Researcher: The target is an Lrp/AsnC family transcriptional regulator from a Candidatus Bathyarchaeota archaeon. Its site sets a helix beside a strand, mixing greasy side chains with charges and backbone polar groups. How does a 69-residue minibinder cover such a surface while replacing the hydrogen bonds that water would make?

Target sequence: MELKSLIDDLDRKIVRYMCEGGHSYAELAKLCGVSRSTVQRRINELERLRVIKRGMTTFPNFEKLDLSAVIIGMDLNPRDQDKVVSFLKTQHSVKFLWTTFGTHNVVFTILCDKESVGMCIYNVREALEKLGVTPTRFDASVSITWEKTDICP

Starting binder: LRELAKRGLDRGETRLISAIASALLFTDSASRAEKELAGAILREYARRIGPQSRRGRETLFVVRDVLRQ

Predicted structure:
Amino acid sequence: MELKSLIDDLDRKIVRYMCEGGHSYAELAKLCGVSRSTVQRRINELERLRVIKRGMTTFPNFEKLDLSAVIIGMDLNPRDQDKVVSFLKTQHSVKFLWTTFGTHNVVFTILCDKESVGMCIYNVREALEKLGVTPTRFDASVSITWEKTDICP
Amino acid sequence: LRELAKRGLDRGETRLISAIASALLFTDSASRAEKELAGAILREYARRIGPQSRRGRETLFVVRDVLRQ
């Protein structure tokens, strides 16, 4: 079976510079060593393939917004995993969510008001109970300091 | 932990200490002794913010529910 890769090194450069923000197509072309038309064509294809979603966004400073990250790792019975993951995908407070291999098979992050961490975790456990799910392991960590916040590849 | 928690509460770092204690209360890697200490920290936090306040009552409810066994 052939490994499908629709993304090359130029595409990766374009995505990284776009994610940093503040670059016109002319600047992207200069940084990437290609024409502006090439950049435009690659961006259109990246959007068509859903590698990027075009638009403007603001990158907040979560520490200055007085937020804590809560990192939760669970070990779930495999029969419950899809149900829990589907539920977590719908939760606005859930920001990263993975199925994982290791000590846990589901790991996710929540953004909470700093003074509400206990209630945030409690509400997760209540939601699992309503789904009829009891994790064999549930581990929670809370951020102390936001040492780095970066999503750009 | 007990001395650090008391110092943190006395110095107005109450929200950070309550967040740490909340995580400790719920995590399976914490011993019963550690969860009891987290409960004590959260009860003192609730006392300082007002145990009849909305957040104080929520905090005390969570501690009681988690530690009842």
């Amino acid at each position: 079976m052939e490994l499908k890769s629709l993304i090359d090194d130029l595409d990766r450069k374009i995505v990284r510079y776009m994610c940093e923000g503040g670059h016109s197509y002319a600047e992207l072309a200069k940084l990437c060593g290609v024409s502006r038309s090439t950049v435009q064509r690659r961006i259109n294809e990246l959007e068509r393939l859903r590698v990027i979603k075009r638009g403007m966004t603001t990158f907040p400073n979560f520490e200055k917004l007085d937020l804590s990250a809560v990192i939760i790792g669970m070990d779930l019975n495999p029969r419950d995993q899809d149900k829990v993951v589907s539920f977590l995908k719908t939760q606005h407070s859930v920001k990263f969510l993975w199925t994982t291999f290791g000590t846990h098979n589901v790991v996710f992050t929540i953004l909470c008001d700093k003074e509400s961490v206990g209630m945030c975790i409690y509400n997760v456990r209540e939601a699992l109970e309503k789904l009829g799910v009891t994790p064999t392991r549930f581990d929670a960590s809370v951020s102390i300091t936001w040492e780095k916040t970066d999503i750009c590849p | 932990l007990r001395e650090l928690a008391k110092r943190g509460l006395d110095r107005g770092e109450t929200r950070l200490i309550s967040a740490i204690a909340s995580a400790l209360l719920f995590t399976d890697s914490a011993s019963r002794a550690e969860k009891e200490l987290a409960g004590a920290i959260l009860r003192e936090y609730a006392r300082r913010i007002g145990p009849q306040s909305r957040r104080g009552r929520e905090t005390l409810f969570v501690v009681r529910d988690v530690l009842r066994q």

Modeller: At the start, the binder's second and fourth helices face the site, and the loop after helix 2 meets the target strand. All structures here come from models, and every effect on binding is predicted by scoring them, not measured. Each mutant is compared with the reference, the best design so far.

Researcher: What does p.Ala23Val do in binder helix 2?

Modeller: It is predicted to be helpful and becomes the reference. Alanine touches only target Val142, while valine also reaches Ala140 and Ser141. Its extra methyl groups probably fill space over the strand, outweighing a lost hydrogen bond from binder Thr27 to target Asp139.

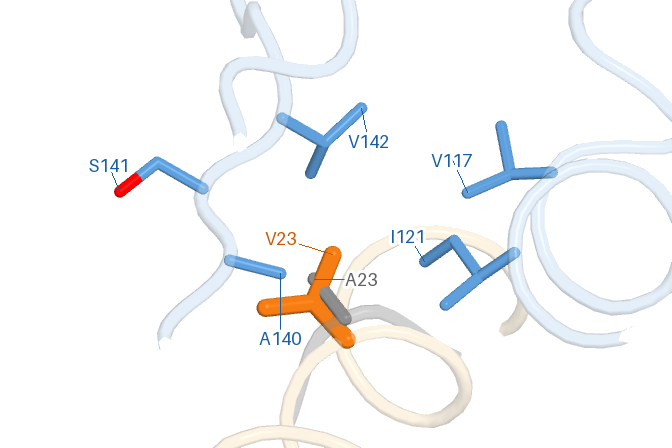
Binder p.Ala23Val, with the old side chain gray, the new one orange, and target residues including Ala140, Ser141 and Val142 blue. These views use one predicted model apiece and draw its polar contacts as dashes; the text follows the consensus of the predictions, so the two can differ.

Researcher: And p.Arg15Asn, earlier in that helix?

Modeller: It is predicted to be harmless, with no gain, so the reference stays. Asparagine still touches target Lys114 and Glu115 but gives up arginine's salt bridges to Asp66 and Glu115. Those pairs may be worth little in competition with water.

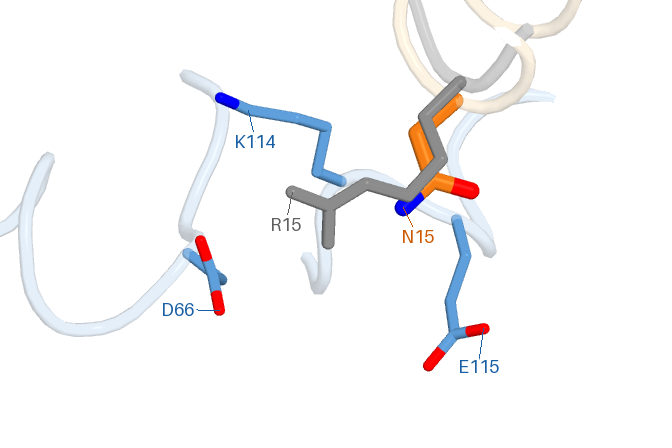
Binder p.Arg15Asn beside target Asp66, Lys114 and Glu115.

Researcher: What about p.Arg15Glu, p.Phe26Ile and p.Asp65Asn together?

Modeller: The modelled interaction is about unchanged, and none is kept. Binder Glu15 sits near the like charge of target Glu115. In helix 2, Ile26 retains target Ile121, Tyr122 and Arg125 but loses Gly118, while Asn65 in helix 4 still touches Tyr122. New contacts from binder Val62 and Val66 may offset the costs.

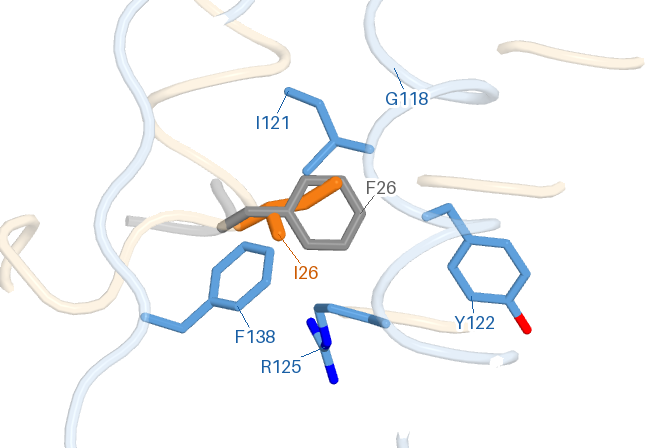
Binder p.Phe26Ile among target Gly118, Ile121, Tyr122 and Arg125.

Researcher: How do p.Leu16Thr, p.Thr27Arg and p.Val62Ile fare?

Modeller: This mutant is inferior by the score and is dropped. In the reference, binder Leu16 meets target Ile144, Thr27 hydrogen-bonds to the backbone of target Ala140, and Val62 meets target Tyr122. The mutant cannot be placed reliably, so its contacts cannot identify a culprit.

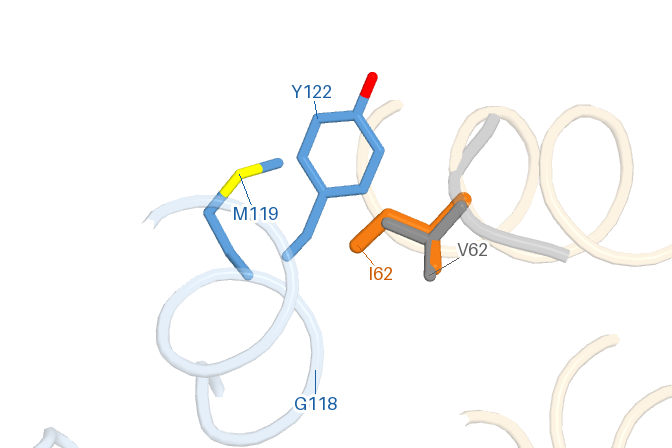
Binder p.Val62Ile near target Gly118, Met119 and Tyr122.

Researcher: What about p.Thr27Ala alone, in the loop?

Modeller: The modelled interaction gets weaker, so threonine stays. There is no dependable bound structure, but alanine lacks the hydroxyl that bonds to the target's Ala140 backbone. That bond plausibly helps hold the loop against the strand.

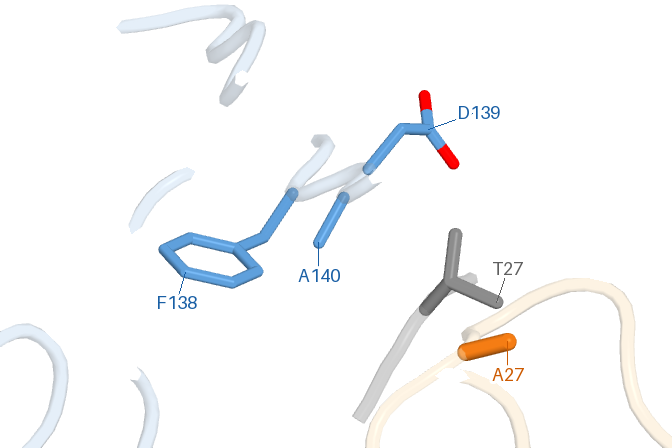
Binder p.Thr27Ala beside target Phe138, Asp139 and Ala140.

Researcher: And p.Glu58Tyr, in helix 4?

Modeller: By the score it is level with the reference, and it is not adopted. Either side chain rests against target Met119. Hydrogen bonds appear from binder Thr27 to target Asp139 and binder Asp65 to target Tyr122, without a net predicted benefit.

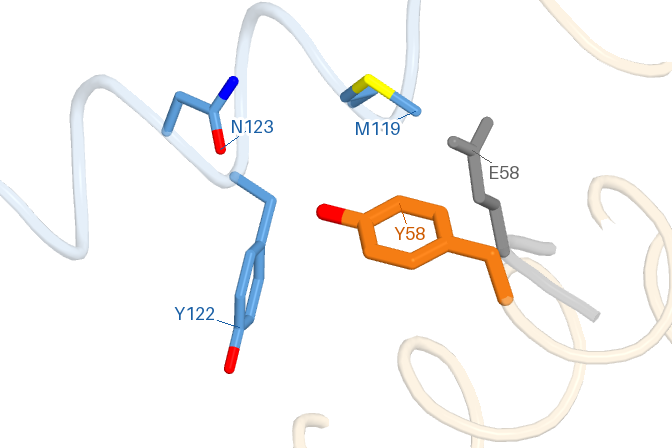
Binder p.Glu58Tyr near target Met119, Tyr122 and Asn123.

Researcher: What happens with p.Leu16Val, p.Ala19Val and p.Arg55Lys?

Modeller: They are predicted to be very harmful and are discarded. The original residues contact target Ile144, Val117 and Glu115 respectively, the last through a salt bridge. Beta-branched valines might strain or crowd helix 2, but with the mutant's placement uncertain, that is conjecture.

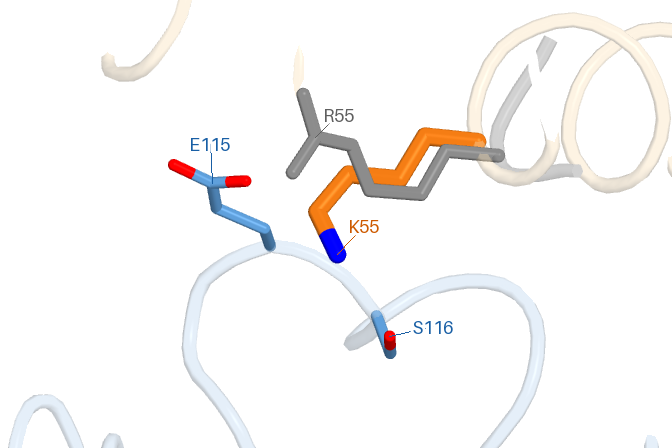
Binder p.Arg55Lys beside target Glu115 and Ser116.

Researcher: Back in the loop, what does p.Asp28Val do?

Modeller: The modelled interaction gets much weaker, so aspartate stays. Binder Asp28 hydrogen-bonds to the backbone of target Phe138 through both its own backbone and its side chain. Valine cannot supply the side-chain bond, and no convincing complex emerges, suggesting that aspartate anchors the loop.

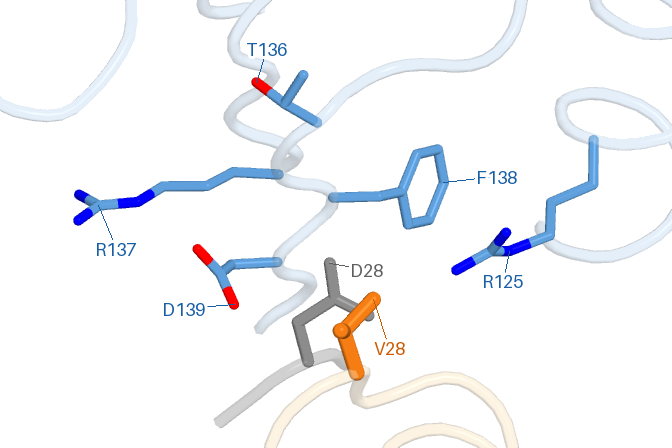
Binder p.Asp28Val near target Arg125, Arg137, Phe138 and Asp139.

Researcher: And p.Ser29Asn, p.Arg55Ala, p.Glu58Ile and p.Phe61Trp?

Modeller: That set is predicted to be harmful and is left behind. In the reference, binder Ser29 bonds through its backbone to target Asp139, while the other three, in helix 4, meet target Glu115, Met119 and Tyr122. Alanine cannot keep the Glu115 salt bridge, but without a trustworthy structure the cause is unresolved.

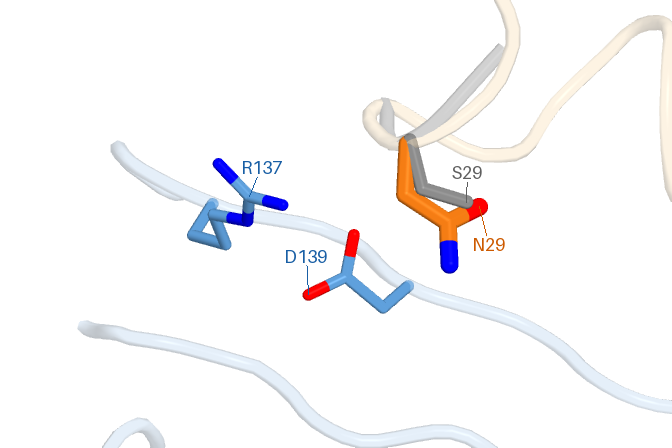
Binder p.Ser29Asn beside target Arg137 and Asp139.

Researcher: What about p.Asp65Trp, in helix 4?

Modeller: It is superior by the score and becomes the reference. Aspartate touches target Tyr122, whereas tryptophan spans Tyr122 and Arg125. A broad indole ring probably suits these aromatic and cationic neighbours. Binder Val62 also shifts from target Tyr122 to Gly118 and Met119.

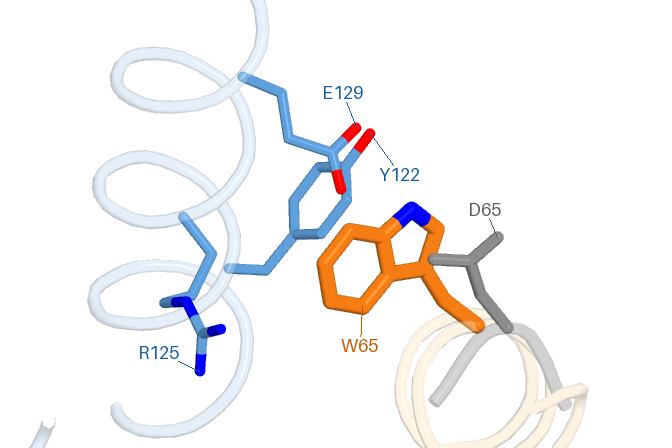
Binder p.Asp65Trp near target Tyr122, Arg125 and Glu129.

Researcher: How do p.Leu16Thr, p.Phe26Met and p.Ile49Val fare?

Modeller: The modelled interaction gets stronger, and all three carry forward. Binder Thr16 trades contact with target Ile144 for a hydrogen bond to Lys114, while binder Ile20 takes over Ile144. Met26 keeps target Gly118 and Ile121, loses the ring's packing against Tyr122 and Arg125, and bonds to Arg125 through its backbone. Binder Asp28 gains a salt bridge to that arginine. Position 49, in helix 3, makes no lasting target contact either way. The new polar links may explain the gain, but no mutation earns it alone.

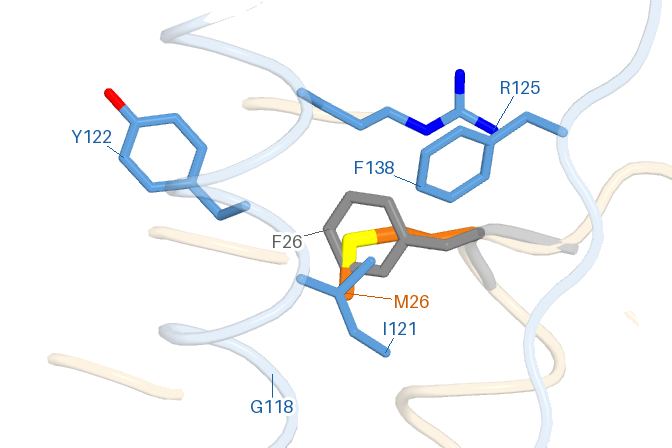
Binder p.Phe26Met among target Gly118, Ile121, Tyr122 and Arg125.

Researcher: What follows from p.Gly12Pro, p.Met26Glu and p.Glu58His?

Modeller: The mutant is far inferior by the score and is set aside. Binder Gly12, in a loop, only grazes target Lys114, and Glu58 touches target Met119. Putting a charge where Met26 covers target Gly118 and Ile121 could be costly, though the new arrangement is too uncertain to confirm this.

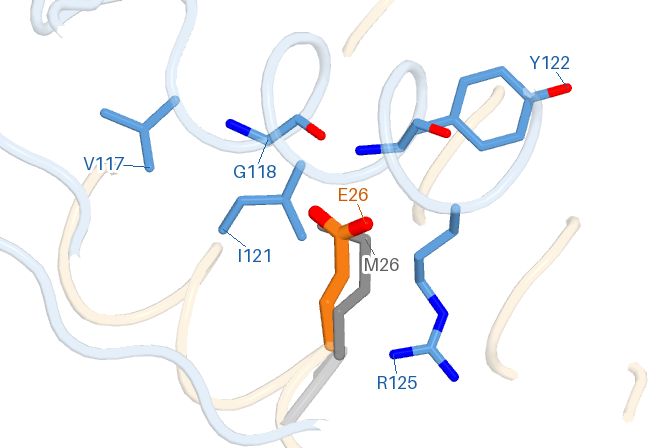
Binder p.Met26Glu among target Val117, Gly118, Ile121, Tyr122 and Arg125.

Researcher: And p.Phe61Gly, in helix 4?

Modeller: It is predicted to be harmful, so phenylalanine stays. The ring lies against target Met119 and Tyr122, while glycine holds no stable contact. The salt bridge from binder Asp28 to target Arg125 also disappears, as does some packing by binder Ser22 and Val62. Lost nonpolar coverage and a more flexible helix could both contribute.

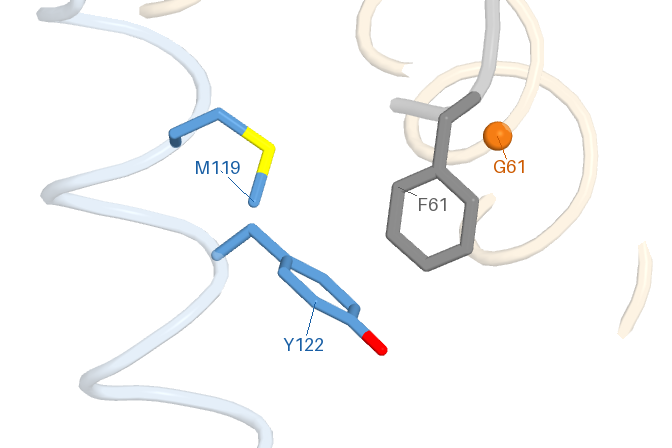
Binder p.Phe61Gly beside target Met119 and Tyr122.

Researcher: What about p.Arg15Tyr, p.Ile20Phe, p.Asp28Glu and p.Ser29Gln?

Modeller: Together they make the modelled interaction much weaker, and the reference stands. No reliable placement emerges. Tyrosine cannot keep binder Arg15's salt bridges, phenylalanine may crowd target Ile144, and longer side chains at binder positions 28 and 29 may disturb the bonds to target Phe138 and Asp139. These possibilities cannot be separated.

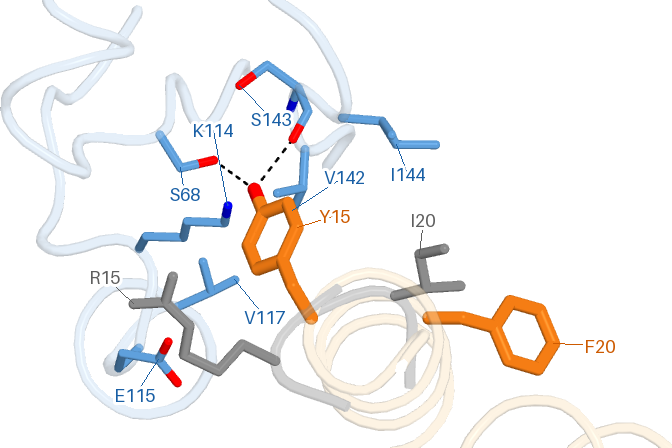
Binder p.Arg15Tyr and p.Ile20Phe near target Lys114, Glu115, Val142 and Ile144.

Researcher: And p.Met26Phe, p.Thr27Val and p.Phe61Leu?

Modeller: This combination is predicted to be very harmful and is not kept. Its bound geometry is unclear. Phenylalanine occupies position 26 in earlier references, so suspicion falls more on the others. Valine mimics threonine's shape without the hydroxyl for target Ala140, and leucine may cover target Met119 and Tyr122 less well.

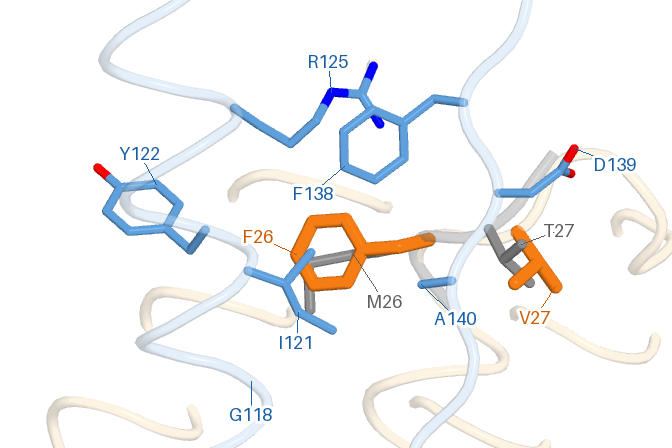
Binder p.Met26Phe and p.Thr27Val near target Ile121, Tyr122, Arg125 and Ala140.

Researcher: What happens with p.Gly8Ile, p.Arg55Leu, p.Val62Met and p.Trp65Asp?

Modeller: The mutant is superior by the score and becomes the reference. Binder Met62 adds target Tyr122 to valine's contacts with Gly118 and Met119. Asp65 gives up target Arg125 but hydrogen-bonds to Tyr122, despite the nearby negative Glu126. Leu55 touches target Glu115 without the salt bridge, and Ile8 in helix 1, like glycine, has no persistent contact. Elsewhere, binder Glu13 pairs with target Lys114, while binder Arg15 and Asp28 lose salt bridges to target Glu115 and Arg125. Methionine's reach may help offset the losses, but its contribution is not isolated.

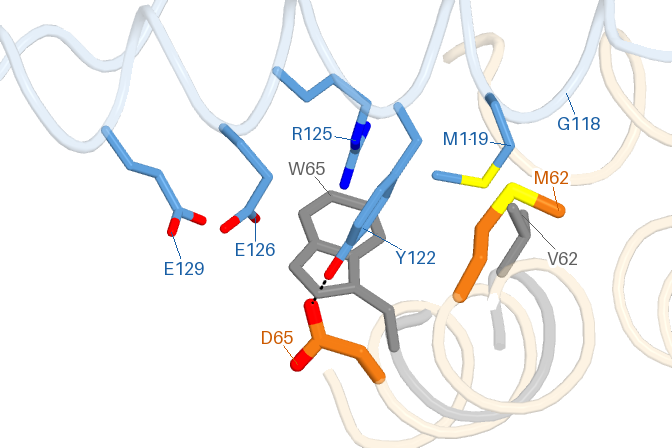
Binder p.Val62Met and p.Trp65Asp near target Gly118, Met119, Tyr122, Arg125 and Glu126.

Researcher: How do p.Asp28Pro, p.Ser29Ala, p.Leu55Asn and p.Phe61His fare?

Modeller: The modelled interaction gets far weaker, so none is retained. Binder Pro28 has neither an amide hydrogen nor a carboxylate and merely brushes target Phe138, without aspartate's hydrogen bonds. Ala29 loses serine's faint strand contacts, and binder Ser22 and Val23 lose contacts too. Asn55 now bonds to the target's Glu115 backbone and His61 meets target Tyr122 more fully, but these apparently cannot make up for the loosened loop.

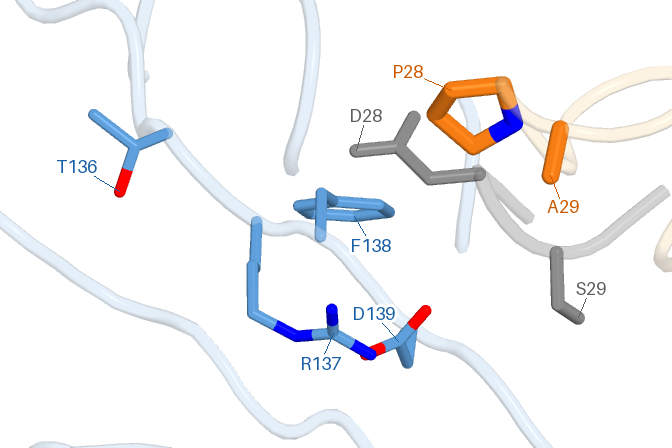
Binder p.Asp28Pro and p.Ser29Ala beside target Thr136, Arg137, Phe138 and Asp139.

Researcher: Which design is best overall?

Modeller: The one carrying p.Gly8Ile, p.Leu16Thr, p.Ala23Val, p.Phe26Met, p.Ile49Val, p.Arg55Leu and p.Val62Met, with position 65 back to aspartate. It is far superior to the start by the score, and its interface is predicted with confidence.

Its sequence: LRELAKRILDRGETRTISAIASVLLMTDSASRAEKELAGAILREYARRVGPQSRLGRETLFMVRDVLRQ

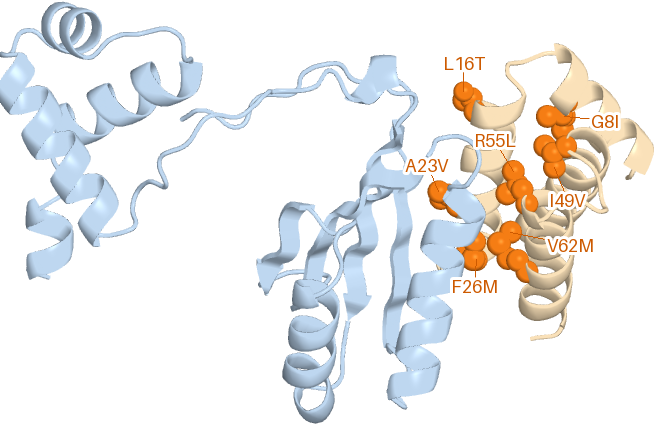
The whole final complex, with the target pale blue, the binder pale orange, and side chains that differ from the start as orange spheres.

Researcher: So what does this target want from a binder?

Modeller: The predictions favor short polar side chains in the binder loop, with Thr27 and Asp28 bonding to the target backbone at Ala140 and Phe138. Every mutant replacing either fares worse, including single mutations at each.

Around that anchor they favor nonpolar coverage: binder Val23 over the target strand, Ala19 and Ile20 by target Val117 and Ile144, Met26 by target Ile121, and Phe61 and Met62 toward target Met119 and Tyr122. Of these, only Val23 and Phe61 have support from single mutations, and Phe61's contact is slight in the best design. Binder positions 15 and 58 tolerate some change. At 65, tryptophan is predicted to help on its own, although the best design meets target Tyr122 with aspartate.

The predictions argue against removing the loop's hydrogen-bonding groups or stripping position 61 to glycine and, more tentatively, against a charge at 26 or extra bulk at 19 and 20.